Swapping side chains on a minibinder for a DUF6265 protein

The target is a DUF6265 domain-containing protein from Pseudomonadota, possibly just one domain of it. Its site combines strands and loops bearing aromatic and charged side chains with a greasy N-terminal stretch.

Target sequence: MRLRIVVTGLWLLLGPAGASAAGEPVAVLRLEPGAASPPAQIADLAWLAGRWVGEGFGGTAEDVIAPAAGGQMMGMFRHSRADGTVNFYEFYVFAEHGGSLTQRLKHFSLPLAGWEEKDEFVAFPLVAIEARAAYFDGLSYVLGDDGGLTVAVRVAEDQVARFRYRRAD

The starting binder has 86 residues and two helices: MKNLNENQKWDLKIEMLKVGQAQLTIERIVDHINVILDKLEENKKTGDPEETEELIKEYREGLAALEKHLKKLERLQKKVYEEFIA

Co-folded model of the target and the binder:
Amino acid sequence: MRLRIVVTGLWLLLGPAGASAAGEPVAVLRLEPGAASPPAQIADLAWLAGRWVGEGFGGTAEDVIAPAAGGQMMGMFRHSRADGTVNFYEFYVFAEHGGSLTQRLKHFSLPLAGWEEKDEFVAFPLVAIEARAAYFDGLSYVLGDDGGLTVAVRVAEDQVARFRYRRAD
Amino acid sequence: MKNLNENQKWDLKIEMLKVGQAQLTIERIVDHINVILDKLEENKKTGDPEETEELIKEYREGLAALEKHLKKLERLQKKVYEEFIA
Repeated sequence: MRLRIVVTGLWLLLGPAGASAAGEPVAVLRLEPGAASPPAQIADLAWLAGRWVGEGFGGTAEDVIAPAAGGQMMGMFRHSRADGTVNFYEFYVFAEHGGSLTQRLKHFSLPLAGWEEKDEFVAFPLVAIEARAAYFDGLSYVLGDDGGLTVAVRVAEDQVARFRYRRAD
Repeated sequence: MKNLNENQKWDLKIEMLKVGQAQLTIERIVDHINVILDKLEENKKTGDPEETEELIKEYREGLAALEKHLKKLERLQKKVYEEFIA
């Protein structure tokens, strides 16, 4: 018998969730405990490189993801309120790991004060990958036919924040 | 009664997001412990079954207690949200 911990966090998702999204919302997947990530290489994420600007989590957001170098793609994220006040930052790295991919991430408050301890990070091992979609454990990136990028991330047990981006010049 | 302004509500939402991240981390630890417990169930047949079963019972009781405390934290977060943000 497995003990299942359920944390009800649906109340944190207060954004423009009423904005229409054609078809089903982007899925957020989970890597089964003890399961291995599928084979993948950093080149499989090349389509993620760029500056992405959009909305999610009740505000505006920006992801900037560098092209691959050294088996890695580094990125950064900024979330802002409607009045332009910055809420928090992230720095993260997609990296080849164990024949697959993982994203490792740290959060920062102003003035760049980290949430995680010096040697700790949030990890998102790969669950599934497709030509224009990458599903990490609790974090999904899906590039739509219209060039829009949807990023869906679990922010609590039963809460998913969704960011809808356009590539920015 | 004190009402929060929009910036104060955002500050509180961000603090609550930090708590949510910690709870997700604990959930992952529980998942790893459950994998260990599954392996102990598999190995009951090859060791001292009574001793192994007692270990499994002890760990499951500990995980149940942890779940109880996580549910208390969730209820407190919901109460704070409903009182000050909603």

All structures and outcomes here are computed, and none is measured. Each candidate is built on, and compared with, the best design so far, called the reference.

What do N7K and Q77E do? The binder's N7 hydrogen-bonds to the target's R81, while Q77 rests against the target's W11. Predicted affinity is far lower, and no reliable pose emerges. Lysine may repel R81, though either swap could be responsible.

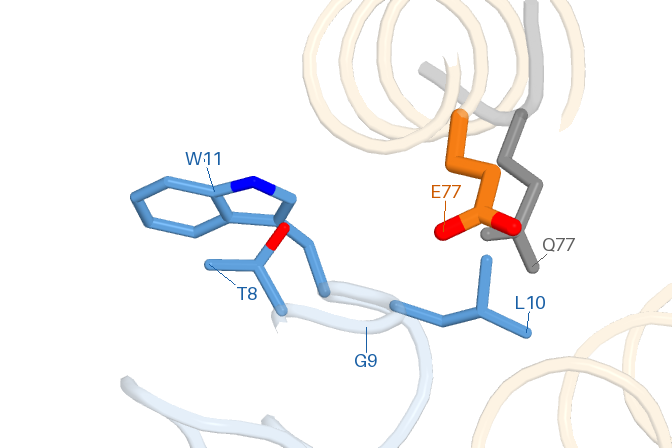
Q77E near the target's T8, L10 and W11, with the old side chain gray, the new one orange and target residues blue. Throughout, dashed lines are the polar contacts of just the one model drawn; a bond that most other predictions lack is treated as absent in the text.

How about Q21L with L24E? Q21 contacts the target's H107, and L24 lies across its R154, V155 and A156. The pair is predicted to be very damaging, leaving the binder without a convincing placement. Burying a charge against valine and alanine is one plausible cost.

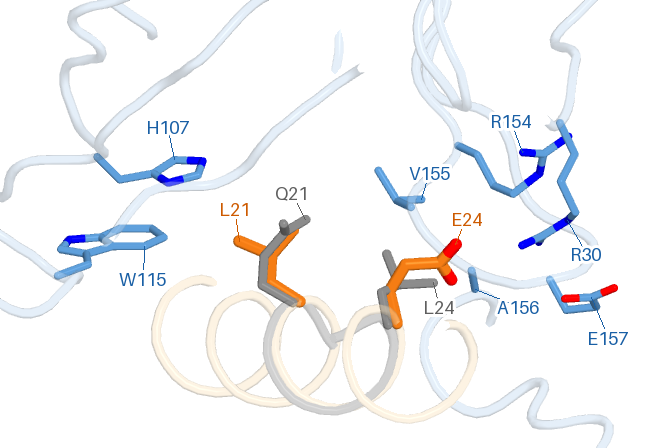
Q21L and L24E with the target's H107, W115 and R154 to E157.

What happens with D11F and A64L? D11 forms a salt bridge with the target's R81, and A64 grazes its L3. The modelled interaction gets much weaker, with no dependable pose. Phenylalanine cannot keep the bridge and leucine adds bulk, but their effects cannot be separated.

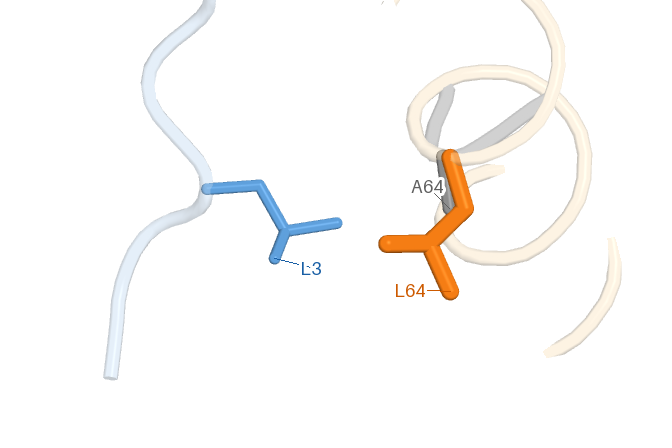
A64L beside the target's L3.

Do D38E and K71Q matter? D38 pairs with the target's R2, and K71 only brushes its V6. The swaps are predicted to be harmless but bring no gain. Neither new residue keeps a stable contact, suggesting that the R2 bridge is dispensable.

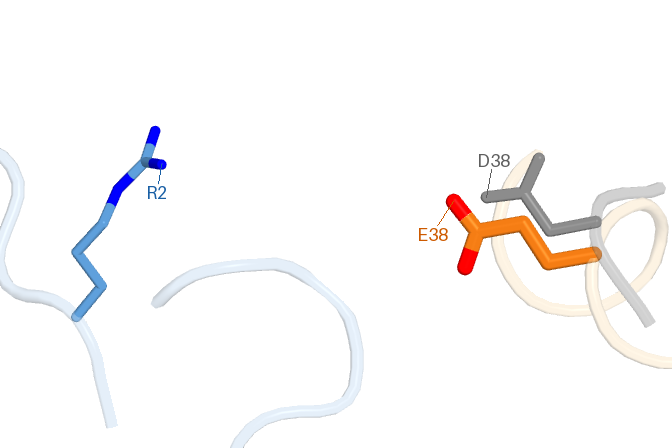
D38E beside the target's R2.

What about D31L alone? D31 makes a salt bridge with the target's R30 and leans on its P33. Predicted affinity is much lower, and no trustworthy pose remains. Leucine is similar in size but uncharged, so the charge pairing probably matters.

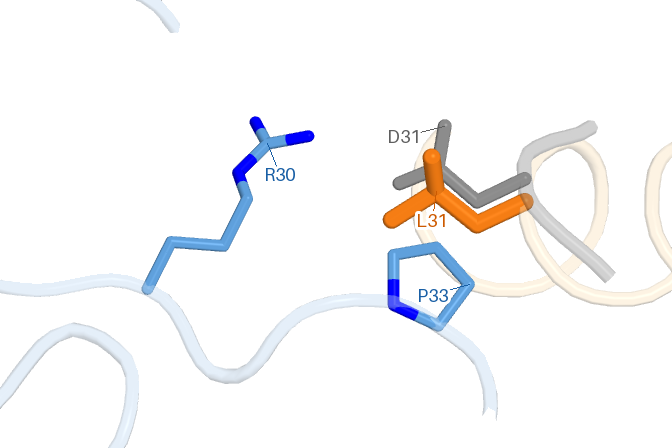
D31L with the target's R30 and P33.

Does I85M make a difference? I85, near the binder's C-terminus, has no lasting target contact. The modelled interaction gets weaker. Methionine makes none either, while the binder's E74 loses a hydrogen bond to the target's T8 and K13 picks up the target's F57. The local contacts offer no explanation.

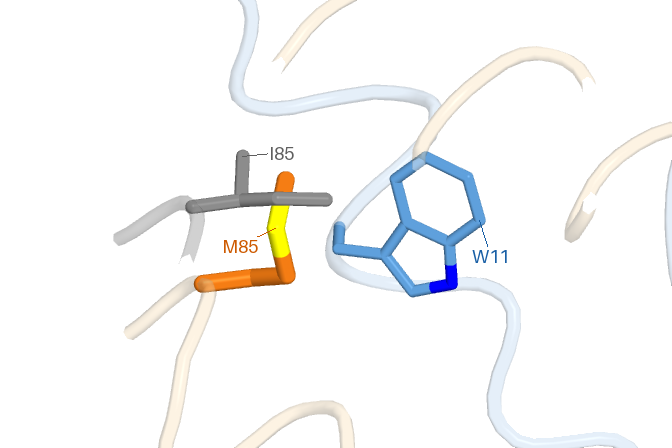
I85M with the target's W11.

What follows from A64G? A64, in the second helix, just reaches the target's L3. The swap is predicted to be highly advantageous, and this candidate becomes the reference. Glycine makes no steady contact, but the pose shifts. The binder's K13 now packs against the target's F57 and hydrogen-bonds to its backbone, and Q21 reaches the target's V122. The binder's L63 and E67 let go of the target's L3 and I5. The benefit seems indirect, perhaps a matter of better seating.

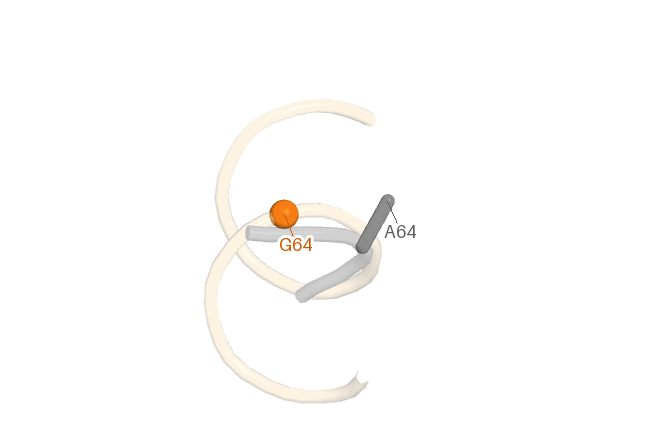
A64G with the old binder laid onto the new pose and no target residue near enough to draw.

How do W10R and V35I fare? W10 nestles among the target's F57, G58, H79, R81 and N87, while V35 covers its P33 and G34. Predicted affinity is lower. Isoleucine keeps valine's contacts. Arginine gains a salt bridge to the target's D83 but gives up most of the packing and sits near the like-charged R81, which loses its bonds to the binder's N7 and D11. That makes W10R the likelier cause.

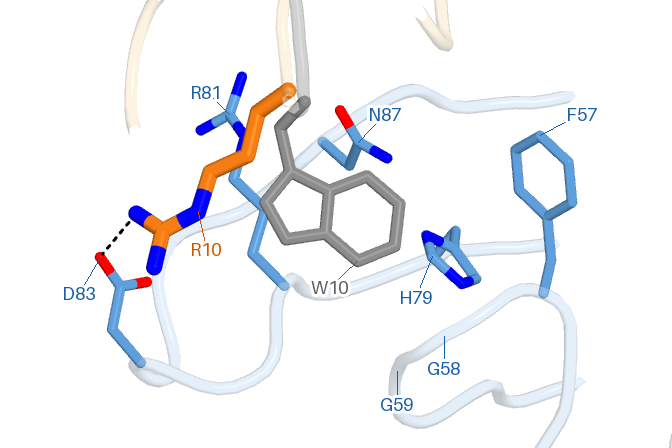
W10R among the target's F57, G58, H79, R81, D83 and N87.

What comes of M1E and N34K? The binder's M1 has no stable contact, whereas N34 packs against the target's R2 and L3 and hydrogen-bonds to the L3 backbone. Together they are predicted to be very harmful. Neither replacement holds the target, the pose moves, and the binder's K13 leaves the target's F57. Lysine may be unwelcome beside R2, though it is not tested alone.

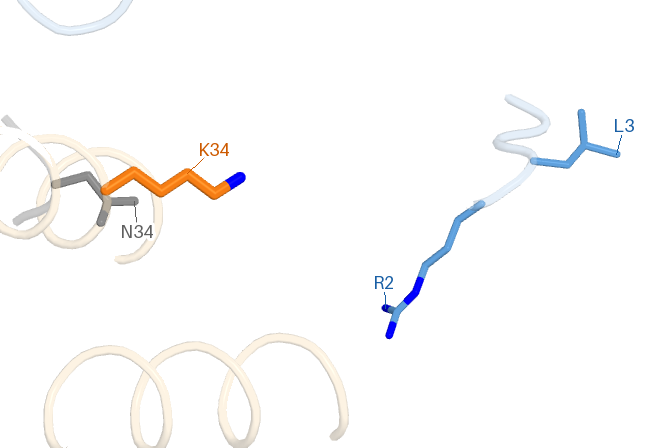
N34K with the target's R2 and L3.

And N34Q by itself? This lengthens the side chain that meets the target's R2 and L3 by one carbon. The modelled interaction gets far weaker. The backbone hydrogen bond survives, but the packing goes and the pose shifts, bringing the binder's E74 near the target's acidic E157 and D158. Both replacements tried here are longer than asparagine, so reach may matter.

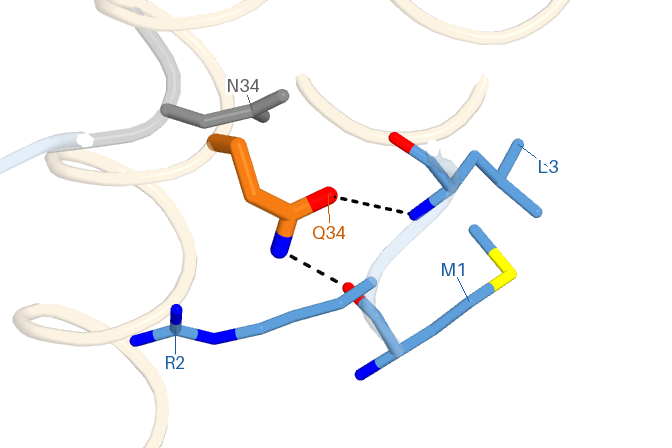
N34Q with the target's M1, R2 and L3.

What is the effect of K18L and Q23I? K18 lies against the target's W115, and Q23 touches its V7 and hydrogen-bonds to its W11. Predicted affinity is far lower, with no credible pose. Lysine can favor an aromatic face and isoleucine cannot make glutamine's hydrogen bond, so either loss might contribute.

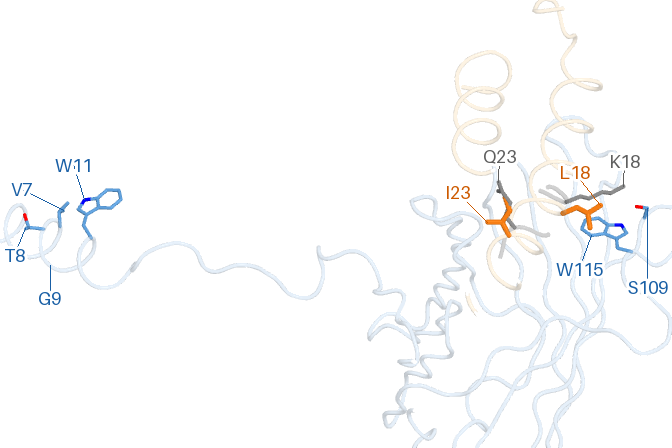
Q23I and K18L with the target's V7, W11 and W115.

Does L66N change anything? L66 makes only glancing contact with the target's L3 and I5. The swap is predicted to be severely damaging. Asparagine has no steady contact, and the shifted binder loses the hydrogen bond from K13 to the target's F57 and the packing of M16 on the target's W11. Leucine may help hold the two helices together.

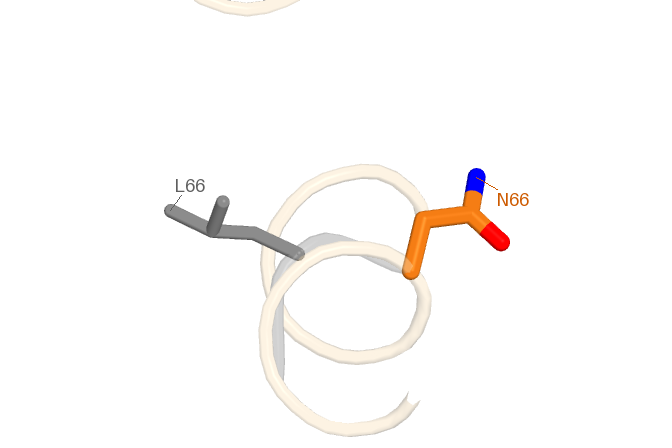
L66N with the old binder laid onto the new pose and no target residue close enough to show.

Where do W10D and Q21S lead? W10 fills the patch around the target's F57 and H79, and Q21 meets its H107 and V122. The modelled interaction gets much weaker. Aspartate contacts only the target's R81, and serine scarcely reaches its neighbors. Shrinking both side chains probably sacrifices too much packing.

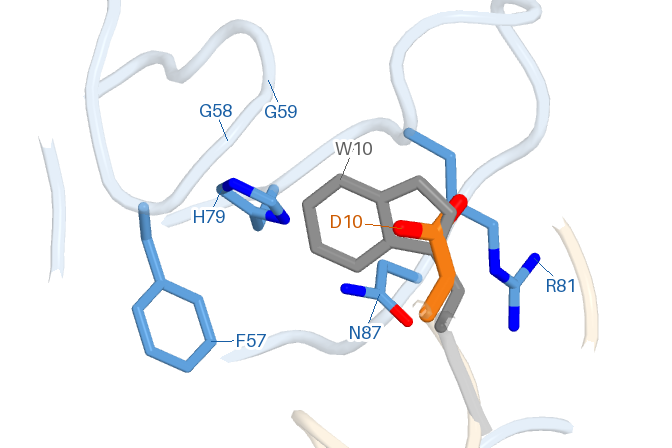
W10D with the target's F57, G58, H79, R81 and N87.

What do R28K and E54R bring? R28 forms a salt bridge with the target's D137 and hydrogen-bonds to the backbone of its A123 and D137. E54 has no steady contact. Predicted affinity is higher, and both swaps join the reference. Lysine keeps only the salt bridge, and R54 makes no lasting contact. The binder's Q23 also loses its bond to the target's W11, and N34 its packing on the target's L3. These contacts do not explain the gain, and neither swap can take sole credit.

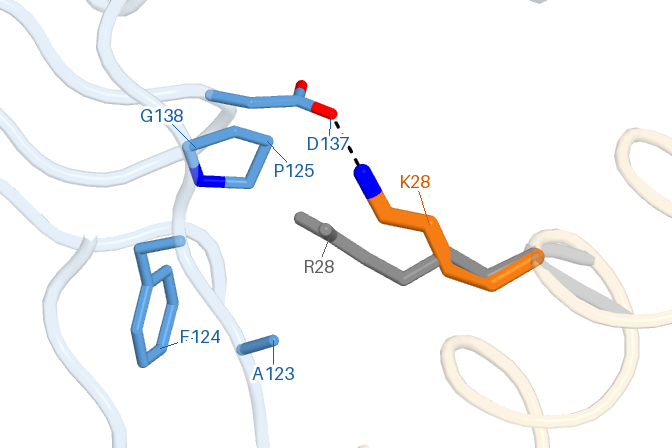
R28K with the target's A123, F124, P125 and D137.

How does Q21I compare? Q21 now rests on the target's H107. The swap is predicted to be tolerated, and the reference stays. Isoleucine keeps that contact and adds the target's W115, suggesting that packing here need not come from a polar side chain.

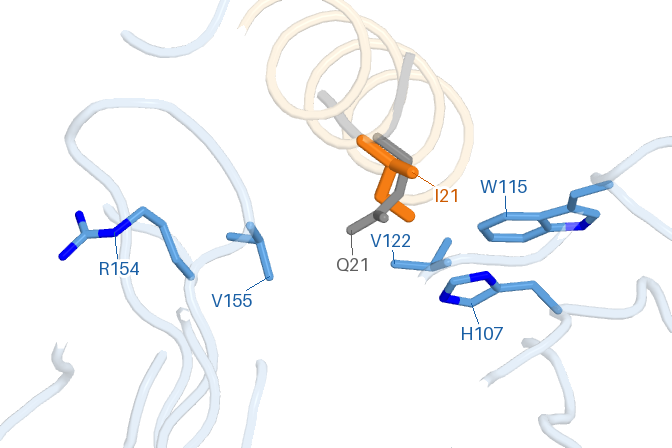
Q21I with the target's H107, W115, V122 and V155.

What about G20I with V80W? G20 sits lightly against the target's W11, V155 and A156, and V80 skims its V7 and L10. The pair is predicted to be harmful. Tryptophan finds no stable contact. Isoleucine packs on the target's V155, but the binder's L17 loses that same residue and L24 loses the target's R154. Bulk at position 20 may crowd out its neighbors.

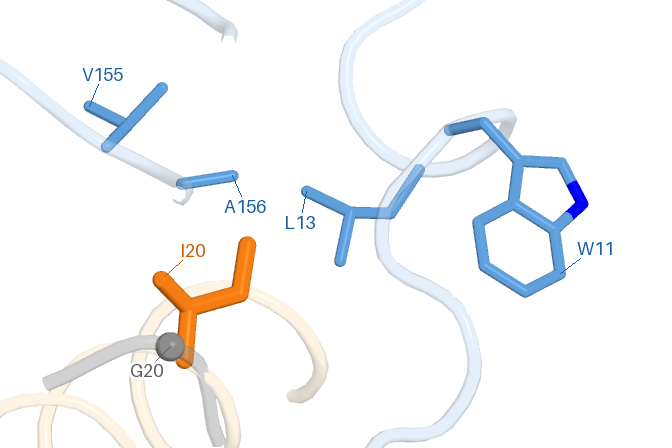
G20I with the target's W11, L13, V155 and A156.

What does K68N do? K68 forms a salt bridge with the target's E120. Predicted affinity is essentially unchanged, so lysine stays. Asparagine makes no steady contact, which suggests the bridge adds little.

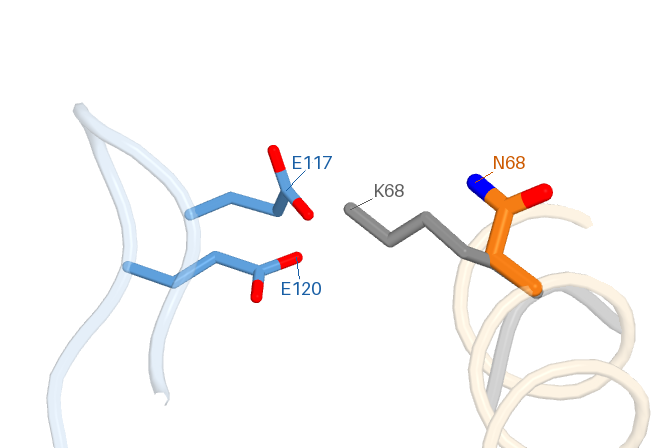
K68N with the target's E117 and E120.

The best design carries A64G, R28K and E54R. Its predicted affinity is far higher than the starting binder's, and its interface is modelled with confidence.

Final sequence: MKNLNENQKWDLKIEMLKVGQAQLTIEKIVDHINVILDKLEENKKTGDPEETERLIKEYREGLGALEKHLKKLERLQKKVYEEFIA

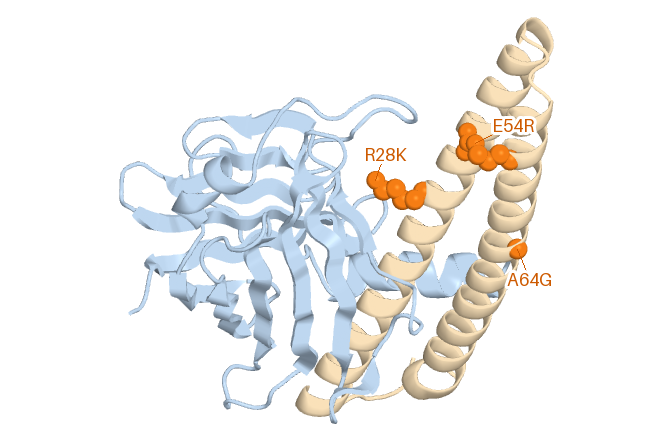
The final complex, target pale blue and binder pale orange, with side chains that differ from the start as orange spheres.

The predictions favor a binder whose first helix carries most of the interface. That means a large aromatic at position 10 for the target's F57 and H79 patch, with N7 and D11 engaging the target's R81 and K13 holding its F57. Greasy side chains at 14, 17 and 24 cover the target's F88, W115 and V155, and M16 meets its N-terminal helix. Position 21 accepts glutamine or isoleucine against the target's H107. An acid at 31 faces the target's R30, and a base at 28 faces its D137.

The models also favor glycine at 64, leucine at 66 and asparagine at 34, although these make little or no steady contact in the final complex. They argue against removing the charge at 31, lengthening 34 or putting a polar residue at 66. On the less certain evidence of paired swaps, they also discourage charge at 10 or 24 and bulk at 20. The salt bridges from positions 38 and 68 appear optional.